Designing a minibinder against the antirestriction protein ArdR

The target is the antirestriction protein ArdR from the Pseudomonas syringae group. Its site centres on an exposed strand, flanked by aromatic side chains and acidic residues. All structures and binding effects described here are computed, and none is measured.

Target sequence: MQQLIEALRSTAAKWRAGNLEYREGVVLIWQGAVYGWKDSLRDPSDENPGVYAVNETDHIFIAEGGDECNGAKCWVAAVLDNK

Starting binder, 75 residues: MTMYNKMMKVLDKLAKTPEEVEANRDRLVEEFKKIMKGSSMRMIFTLQDEEGEFEVMATRYKNGEVKVTYERLPQ

Co-folded model of the target and the binder:
Amino acid sequence: MQQLIEALRSTAAKWRAGNLEYREGVVLIWQGAVYGWKDSLRDPSDENPGVYAVNETDHIFIAEGGDECNGAKCWVAAVLDNK
Amino acid sequence: MTMYNKMMKVLDKLAKTPEEVEANRDRLVEEFKKIMKGSSMRMIFTLQDEEGEFEVMATRYKNGEVKVTYERLPQ
């Protein structure tokens, strides 16, 4: 069972508690630290592969594909526990 | 190049200290407007100078305006 999901949700919730205007959208997390927020899940090539995004209902996405030079190719739902 | 990396390159030139952030605020806003596109977003950077760490935050609002703020972090 991955405690990573719980950590990501906790980190995002803590950031949102200090940033009340940003209740919607996605909190961007790199290596356990928040480095940004966007009003929607968009533009995966803006982010390095491996960045997590946590939306307002605690769904988690990961930026996948591409490379650090060109950014990620897509956002993918993080399914850590399914089978 | 990722948006984060484009913005870091600007900061490397214009924001080496909190004093530089203040002095270059208008230029930073201008450059970040070219990079931060779409609806609203916020980017947060932890930077280092000789005195320690400071944070620079760039926020793009729904109306397209960009605001740059900074804060010295505790040592």
């Amino acid at each position: 069972m991955q405690q990573l999901i719980e950590a990501l949700r906790s980190t995002a919730a803590k950031w949102r508690a200090g940033n009340l205007e940003y209740r919607e959208g996605v909190v961007l997390i790199w290596q356990g630290a928040v480095y940004g927020w966007k009003d929607s899940l968009r533009d995966p090539s803006d982010e390095n592969p491996g960045v997590y995004a946590v939306n307002e209902t605690d769904h988690i996405f990961i930026a996948e594909g591409g490379d650090e030079c060109n950014g990620a190719k897509c956002w993918v739902a993080a399914v850590l526990d399914n089978k | 190049m990722t948006m984060y990396n484009k913005m870091m390159k600007v900061l490397d030139k214009l924001a080496k200290t909190p004093e530089e952030v203040e002095a270059n605020r208008d230029r930073l806003v201008e450059e970040f407007k070219k990079i931060m596109k779409g609806s609203s977003m916020r980017m947060i950077f932890t930077l280092q100078d000789e005195e320690g760490e400071f944070e620079v935050m760039a926020t793009r609002y729904k109306n397209g305006e960009v605001k740059v703020t900074y804060e010295r972090l505790p040592q």

The binder's first strand pairs with the target's, with Arg42 and Ile44 making backbone hydrogen bonds to target Trp37 and Tyr35. Binder Ser39 and Ser40 bond to target Asp39, while the binder's first three residues meet target Asp46, Asn48 and Cys69. Each variant is made from the best design so far, the template, and compared with it.

The S40K variant is built from the starting design and is predicted to bind neither more strongly nor more weakly. Lysine gives up serine's side-chain hydrogen bond to target Asp39, keeps the backbone bonds, and lies against target Tyr22, Trp37 and Asp39. The loss and gain may cancel, and the template stays.

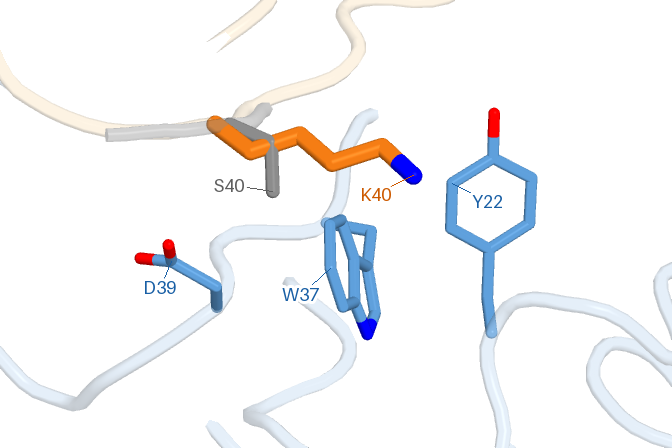
S40K beside target Tyr22, Trp37 and Asp39, with the old side chain gray, the new one orange and target residues blue. Only one of the repeated predictions is pictured each time, with dashes for its possible hydrogen bonds; a bond that most other predictions lack is treated as absent in the text.

In this model, M3L+Q48R+M57R appears to improve binding. Leu3, in the binder's first helix, touches and bonds to target Asp46 as methionine does, and neither new arginine has a lasting target contact. Binder Arg42 loses a hydrogen bond to target Asn19. These contacts do not explain the gain, and all three changes enter the template together.

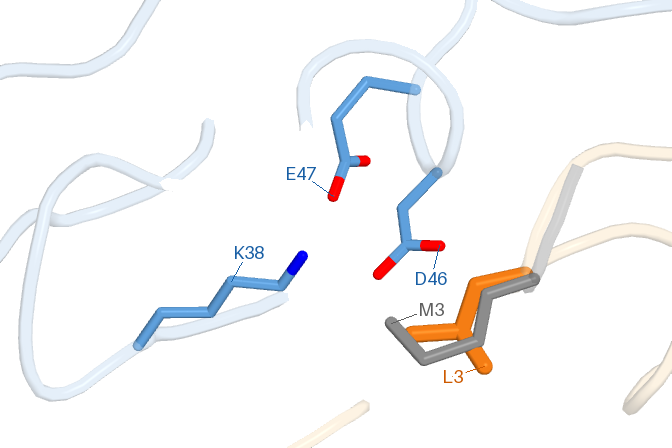
M3L with target Lys38, Asp46 and Glu47.

Where L3M+V29A is made, predicted affinity slips. Binder position 3 keeps its hold on target Asp46, and position 29, in the second helix, stays off the interface. The result fits a preference for Leu3, but the smaller alanine could equally loosen the binder's fold. Both changes are dropped.

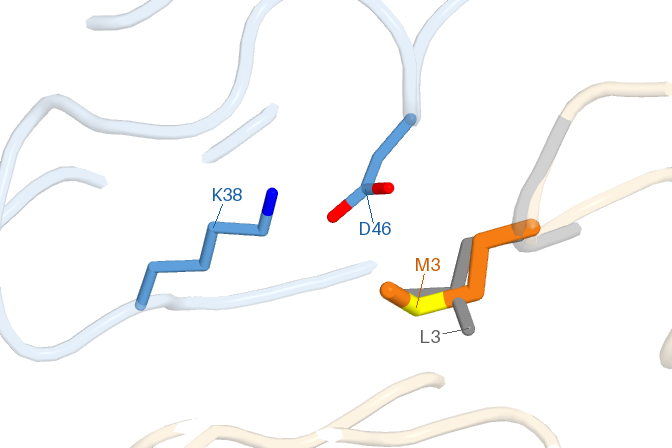
L3M with target Lys38 and Asp46.

Against the template, M41P+M43E likely loses heavily on predicted binding. These binder methionines sit in the pairing strand and rest on target Lys38 and Tyr35, but the variant cannot be reliably placed on the target. Proline may distort the strand, and glutamate puts a charge where a nonpolar chain meets a ring. Either could be responsible.

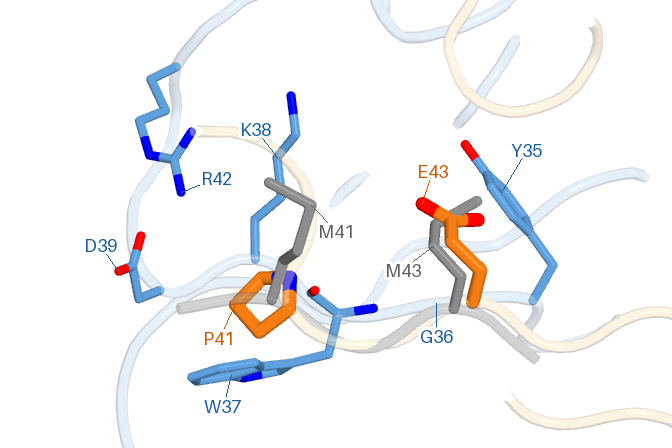
M41P+M43E with target Tyr35, Gly36, Trp37, Lys38, Asp39 and Arg42.

The M41S+M43W variant is expected to be less able to bind. Ser41 still touches target Lys38, and Trp43 reaches beyond target Tyr35 to Leu28, Lys38 and Glu47. Binder Lys37 also gains a backbone hydrogen bond to target Arg42. The wider contact does not account for the loss; perhaps serine is too small or tryptophan too bulky. Both methionines stay.

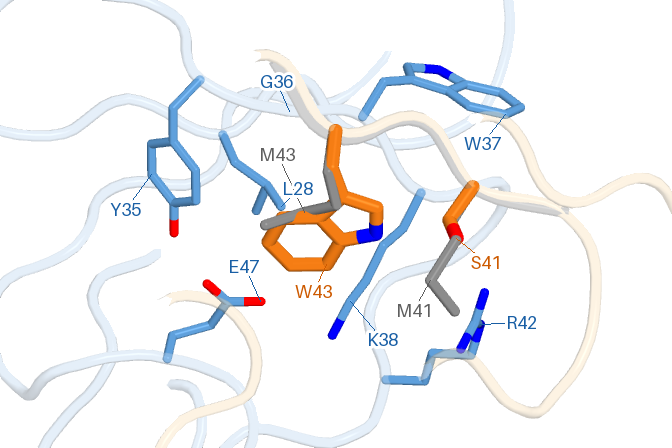
M41S+M43W with target Leu28, Tyr35, Lys38 and Glu47 among the residues drawn.

The M1F+Y4L variant is predicted to be the weaker binder. At the binder's N-terminus, Phe1 leans on target Cys69 but lacks methionine's backbone hydrogen bond to it. In the first helix, Leu4 packs against target Tyr35, where tyrosine only grazes Tyr35 and Asp46. The lost bond may outweigh the added packing, and neither change is kept.

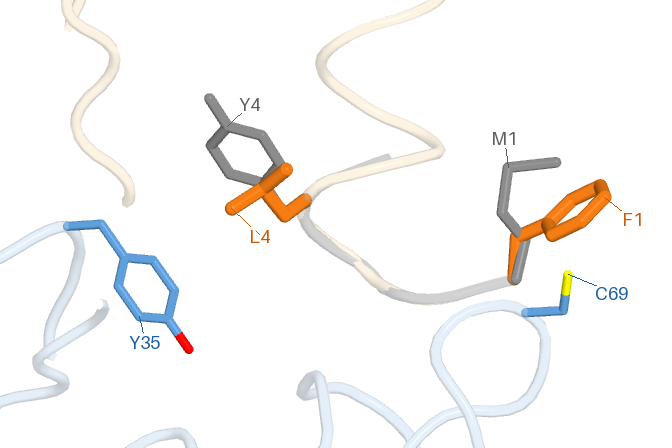
M1F+Y4L with target Tyr35 and Cys69.

As modelled, M1W+Y4E+S40Y leaves the binder far worse at binding. No dependable bound arrangement emerges, so the new contacts are unknown. Glu4 could be repelled by target Asp46, or the large rings could disturb the binder's loop bonds to target Cys69 and Asp39. The template is unchanged.

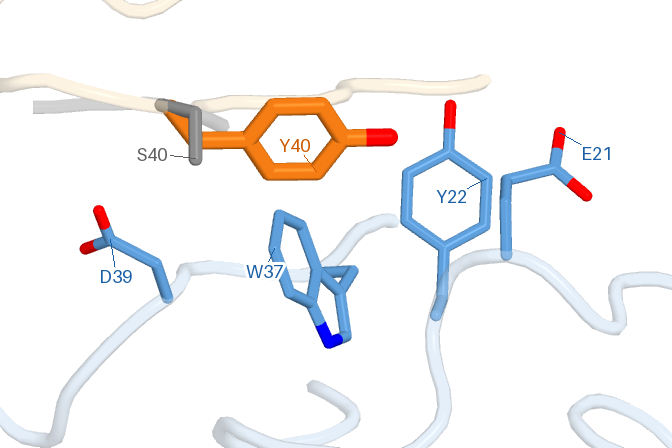
S40Y laid onto the earlier design's pose, with target Glu21, Tyr22, Trp37 and Asp39.

With R25L+S40K, predicted affinity climbs. Binder Lys40 again trades serine's side-chain bond for packing, here on target Trp37 and Asp39, and adds a backbone hydrogen bond to target Arg42. Position 25, in the binder's second helix, has no stable target contact before or after. S40K alone ties on the earlier template, so the gain may depend on Leu25 or on the combination with earlier changes. Both are carried forward.

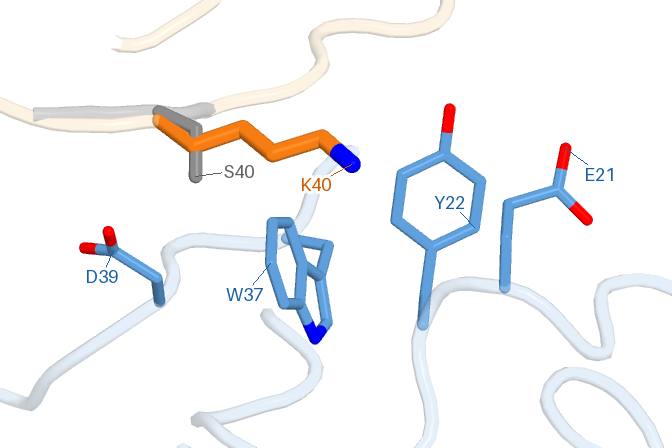
S40K with target Glu21, Tyr22, Trp37 and Asp39.

Against this new template, Y4F+M36F+K40D is predicted to lose by a wide margin. Binder Asp40 keeps lysine's packing and backbone bonds but brings a negative charge close to target Asp39. Phe4 brushes target Tyr35 and no longer Asp46, while binder loop position 36 stays off the interface. Repulsion is a plausible cause, though it is not tested alone.

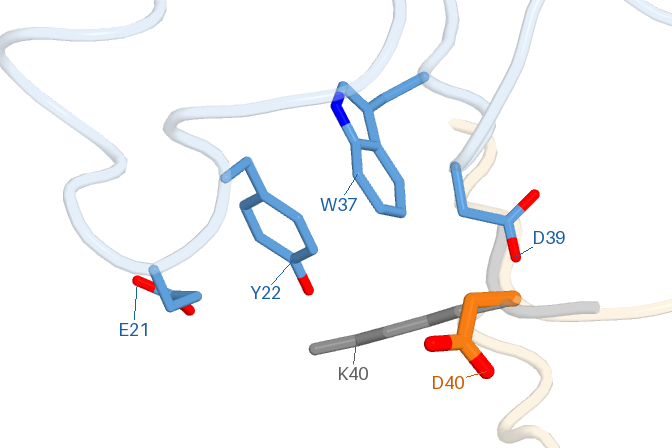
K40D with target Glu21, Tyr22, Trp37 and Asp39.

The M1D+S39R+I44V variant is expected to be much less able to bind. Asp1 keeps the backbone bond to target Cys69, and Arg39 replaces a hydrogen bond to target Asp39 with a salt bridge. Val44 preserves the strand pairing but, one carbon smaller, loses isoleucine's packing against target Trp15 and Tyr35. That loss may matter most, although an aspartate near the acidic site could also hurt.

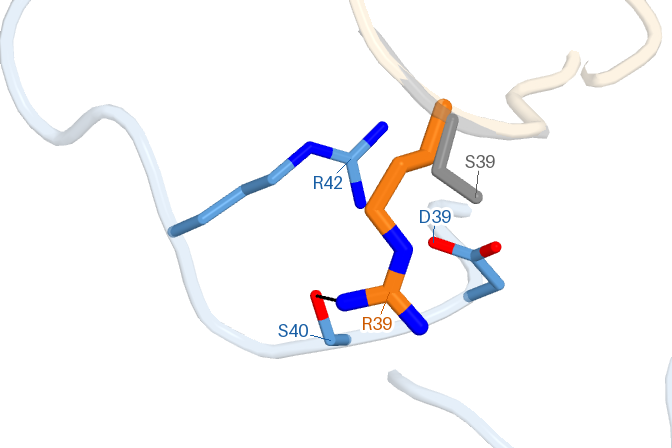
S39R with target Asp39, Ser40 and Arg42.

Built from the same template, Y4H+R42W is predicted to be by far the weaker binder. His4 skims the target much as tyrosine does. Binder Trp42 gives up arginine's hydrogen bond and packing with target Tyr22, and lies instead on target Trp15 and Val34 through Trp37. Binder Ile44 loses touch with Trp15, and binder Ser39 and Lys40 lose their backbone bonds to target Arg42. The large ring seems to gain contacts at its neighbours' expense.

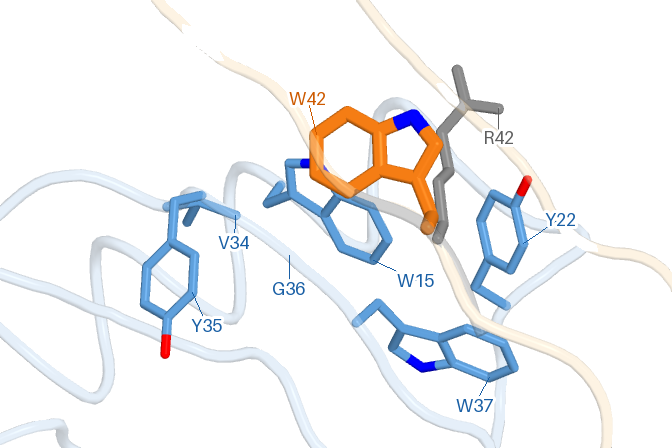
R42W with target Trp15, Tyr22, Val34, Tyr35, Gly36 and Trp37.

In this model, T46I appears to leave binding no better or worse. Position 46 lies farther along the binder's pairing strand, where neither residue engages the target. Both are beta-branched and probably suit the strand equally. Threonine stays.

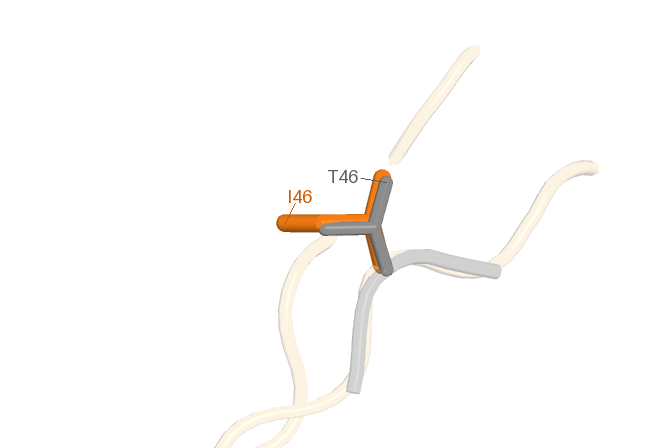
T46I, with no target residue near enough to draw.

Where R27K is made, computed affinity is preserved. One positive side chain replaces another in the binder's second helix, and neither holds a target contact, so the interface presumably feels little difference. The template keeps arginine.

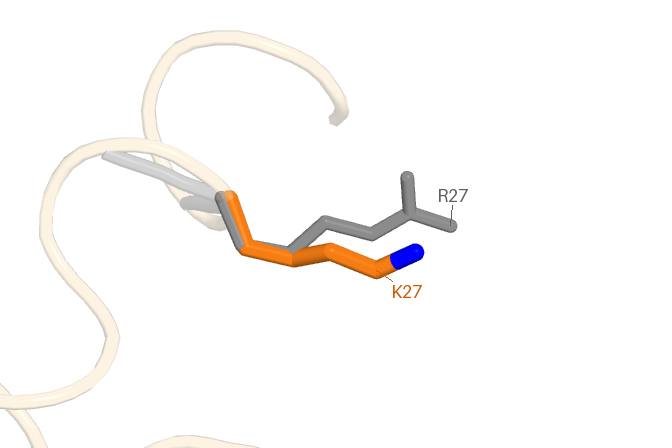
R27K, with no target residue near enough to draw.

Against the template, L3I likely loses on predicted binding. Ile3 retains both contacts with target Asp46, while binder Arg42 gains packing against target Trp15 and binder Thr59 a hydrogen bond to target Tyr22. The contacts leave the loss unexplained, though beta-branched isoleucine may suit the helix less well. Leucine stays.

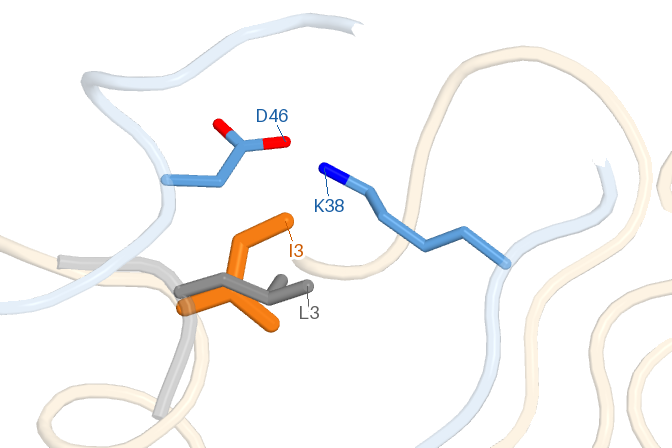
L3I with target Lys38 and Asp46.

The F45L variant is expected to be better able to bind. Neither residue at this position in the binder's pairing strand makes a persistent target contact, yet binder Tyr4 now settles against target Tyr35 and binder Thr59 bonds to target Tyr22. The smaller side chain may let the binder seat itself more closely. This variant becomes the template.

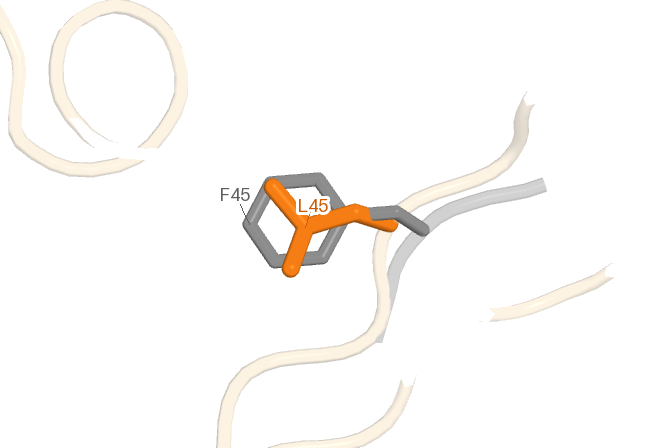
F45L, with no target residue near enough to draw.

The K40L+M41A+I44M variant is predicted to be a much weaker binder. In the current template, Lys40 forms a salt bridge with target Glu21, which leucine cannot make. Ala41 only grazes the target where methionine rests on its Lys38. Met44 keeps isoleucine's contacts and adds target Gly36, but binder Tyr4 loses its packing against target Tyr35. Any of these losses may contribute, and the changes are discarded.

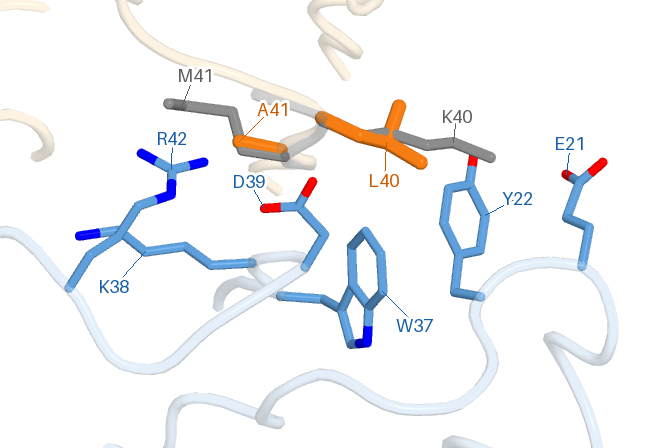
K40L+M41A with target Glu21, Tyr22, Trp37, Lys38, Asp39 and Arg42.

The best design overall is M3L+R25L+S40K+F45L+Q48R+M57R. Its interface is modelled with confidence, and it is predicted to bind far better than the start.

Final binder: MTLYNKMMKVLDKLAKTPEEVEANLDRLVEEFKKIMKGSKMRMILTLRDEEGEFEVRATRYKNGEVKVTYERLPQ

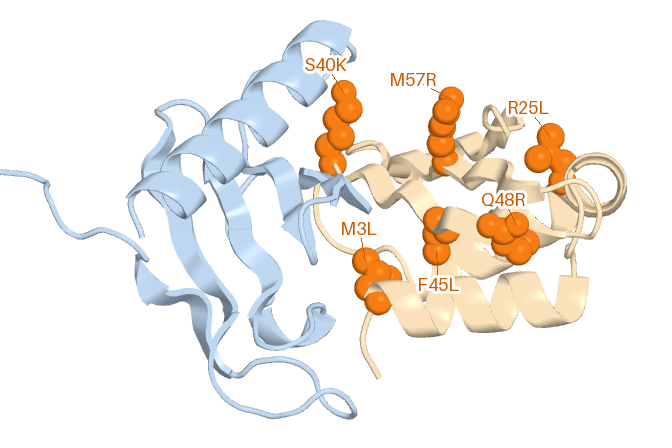
The final complex, with the target pale blue, the binder pale orange and side chains that differ from the start as orange spheres.

The predictions favor a binder strand paired with target Tyr35 and Trp37. Along it, flexible nonpolar Met41 and Met43 cover target Lys38 and Tyr35, Arg42 bonds to target Tyr22, and Ile44 is large enough to reach target Trp15 and Tyr35. In the preceding binder loop, Ser39 bonds to target Asp39, and a long, positive Lys40 suits target Glu21 and Asp39. The binder's N-terminus adds backbone bonds to target Cys69 and Asp46, with leucine favored at position 3 and Tyr4 against target Tyr35. Positions outside the contact surface also count, as binder Leu45 shows.

The predictions disfavor isoleucine at binder position 3. With less certainty, because these changes come in combinations, they also argue against acidic residues facing this site, proline in the pairing strand, smaller side chains at 41 or 44, and bulky rings at 1, 42 or 43, even where those rings touch more of the target.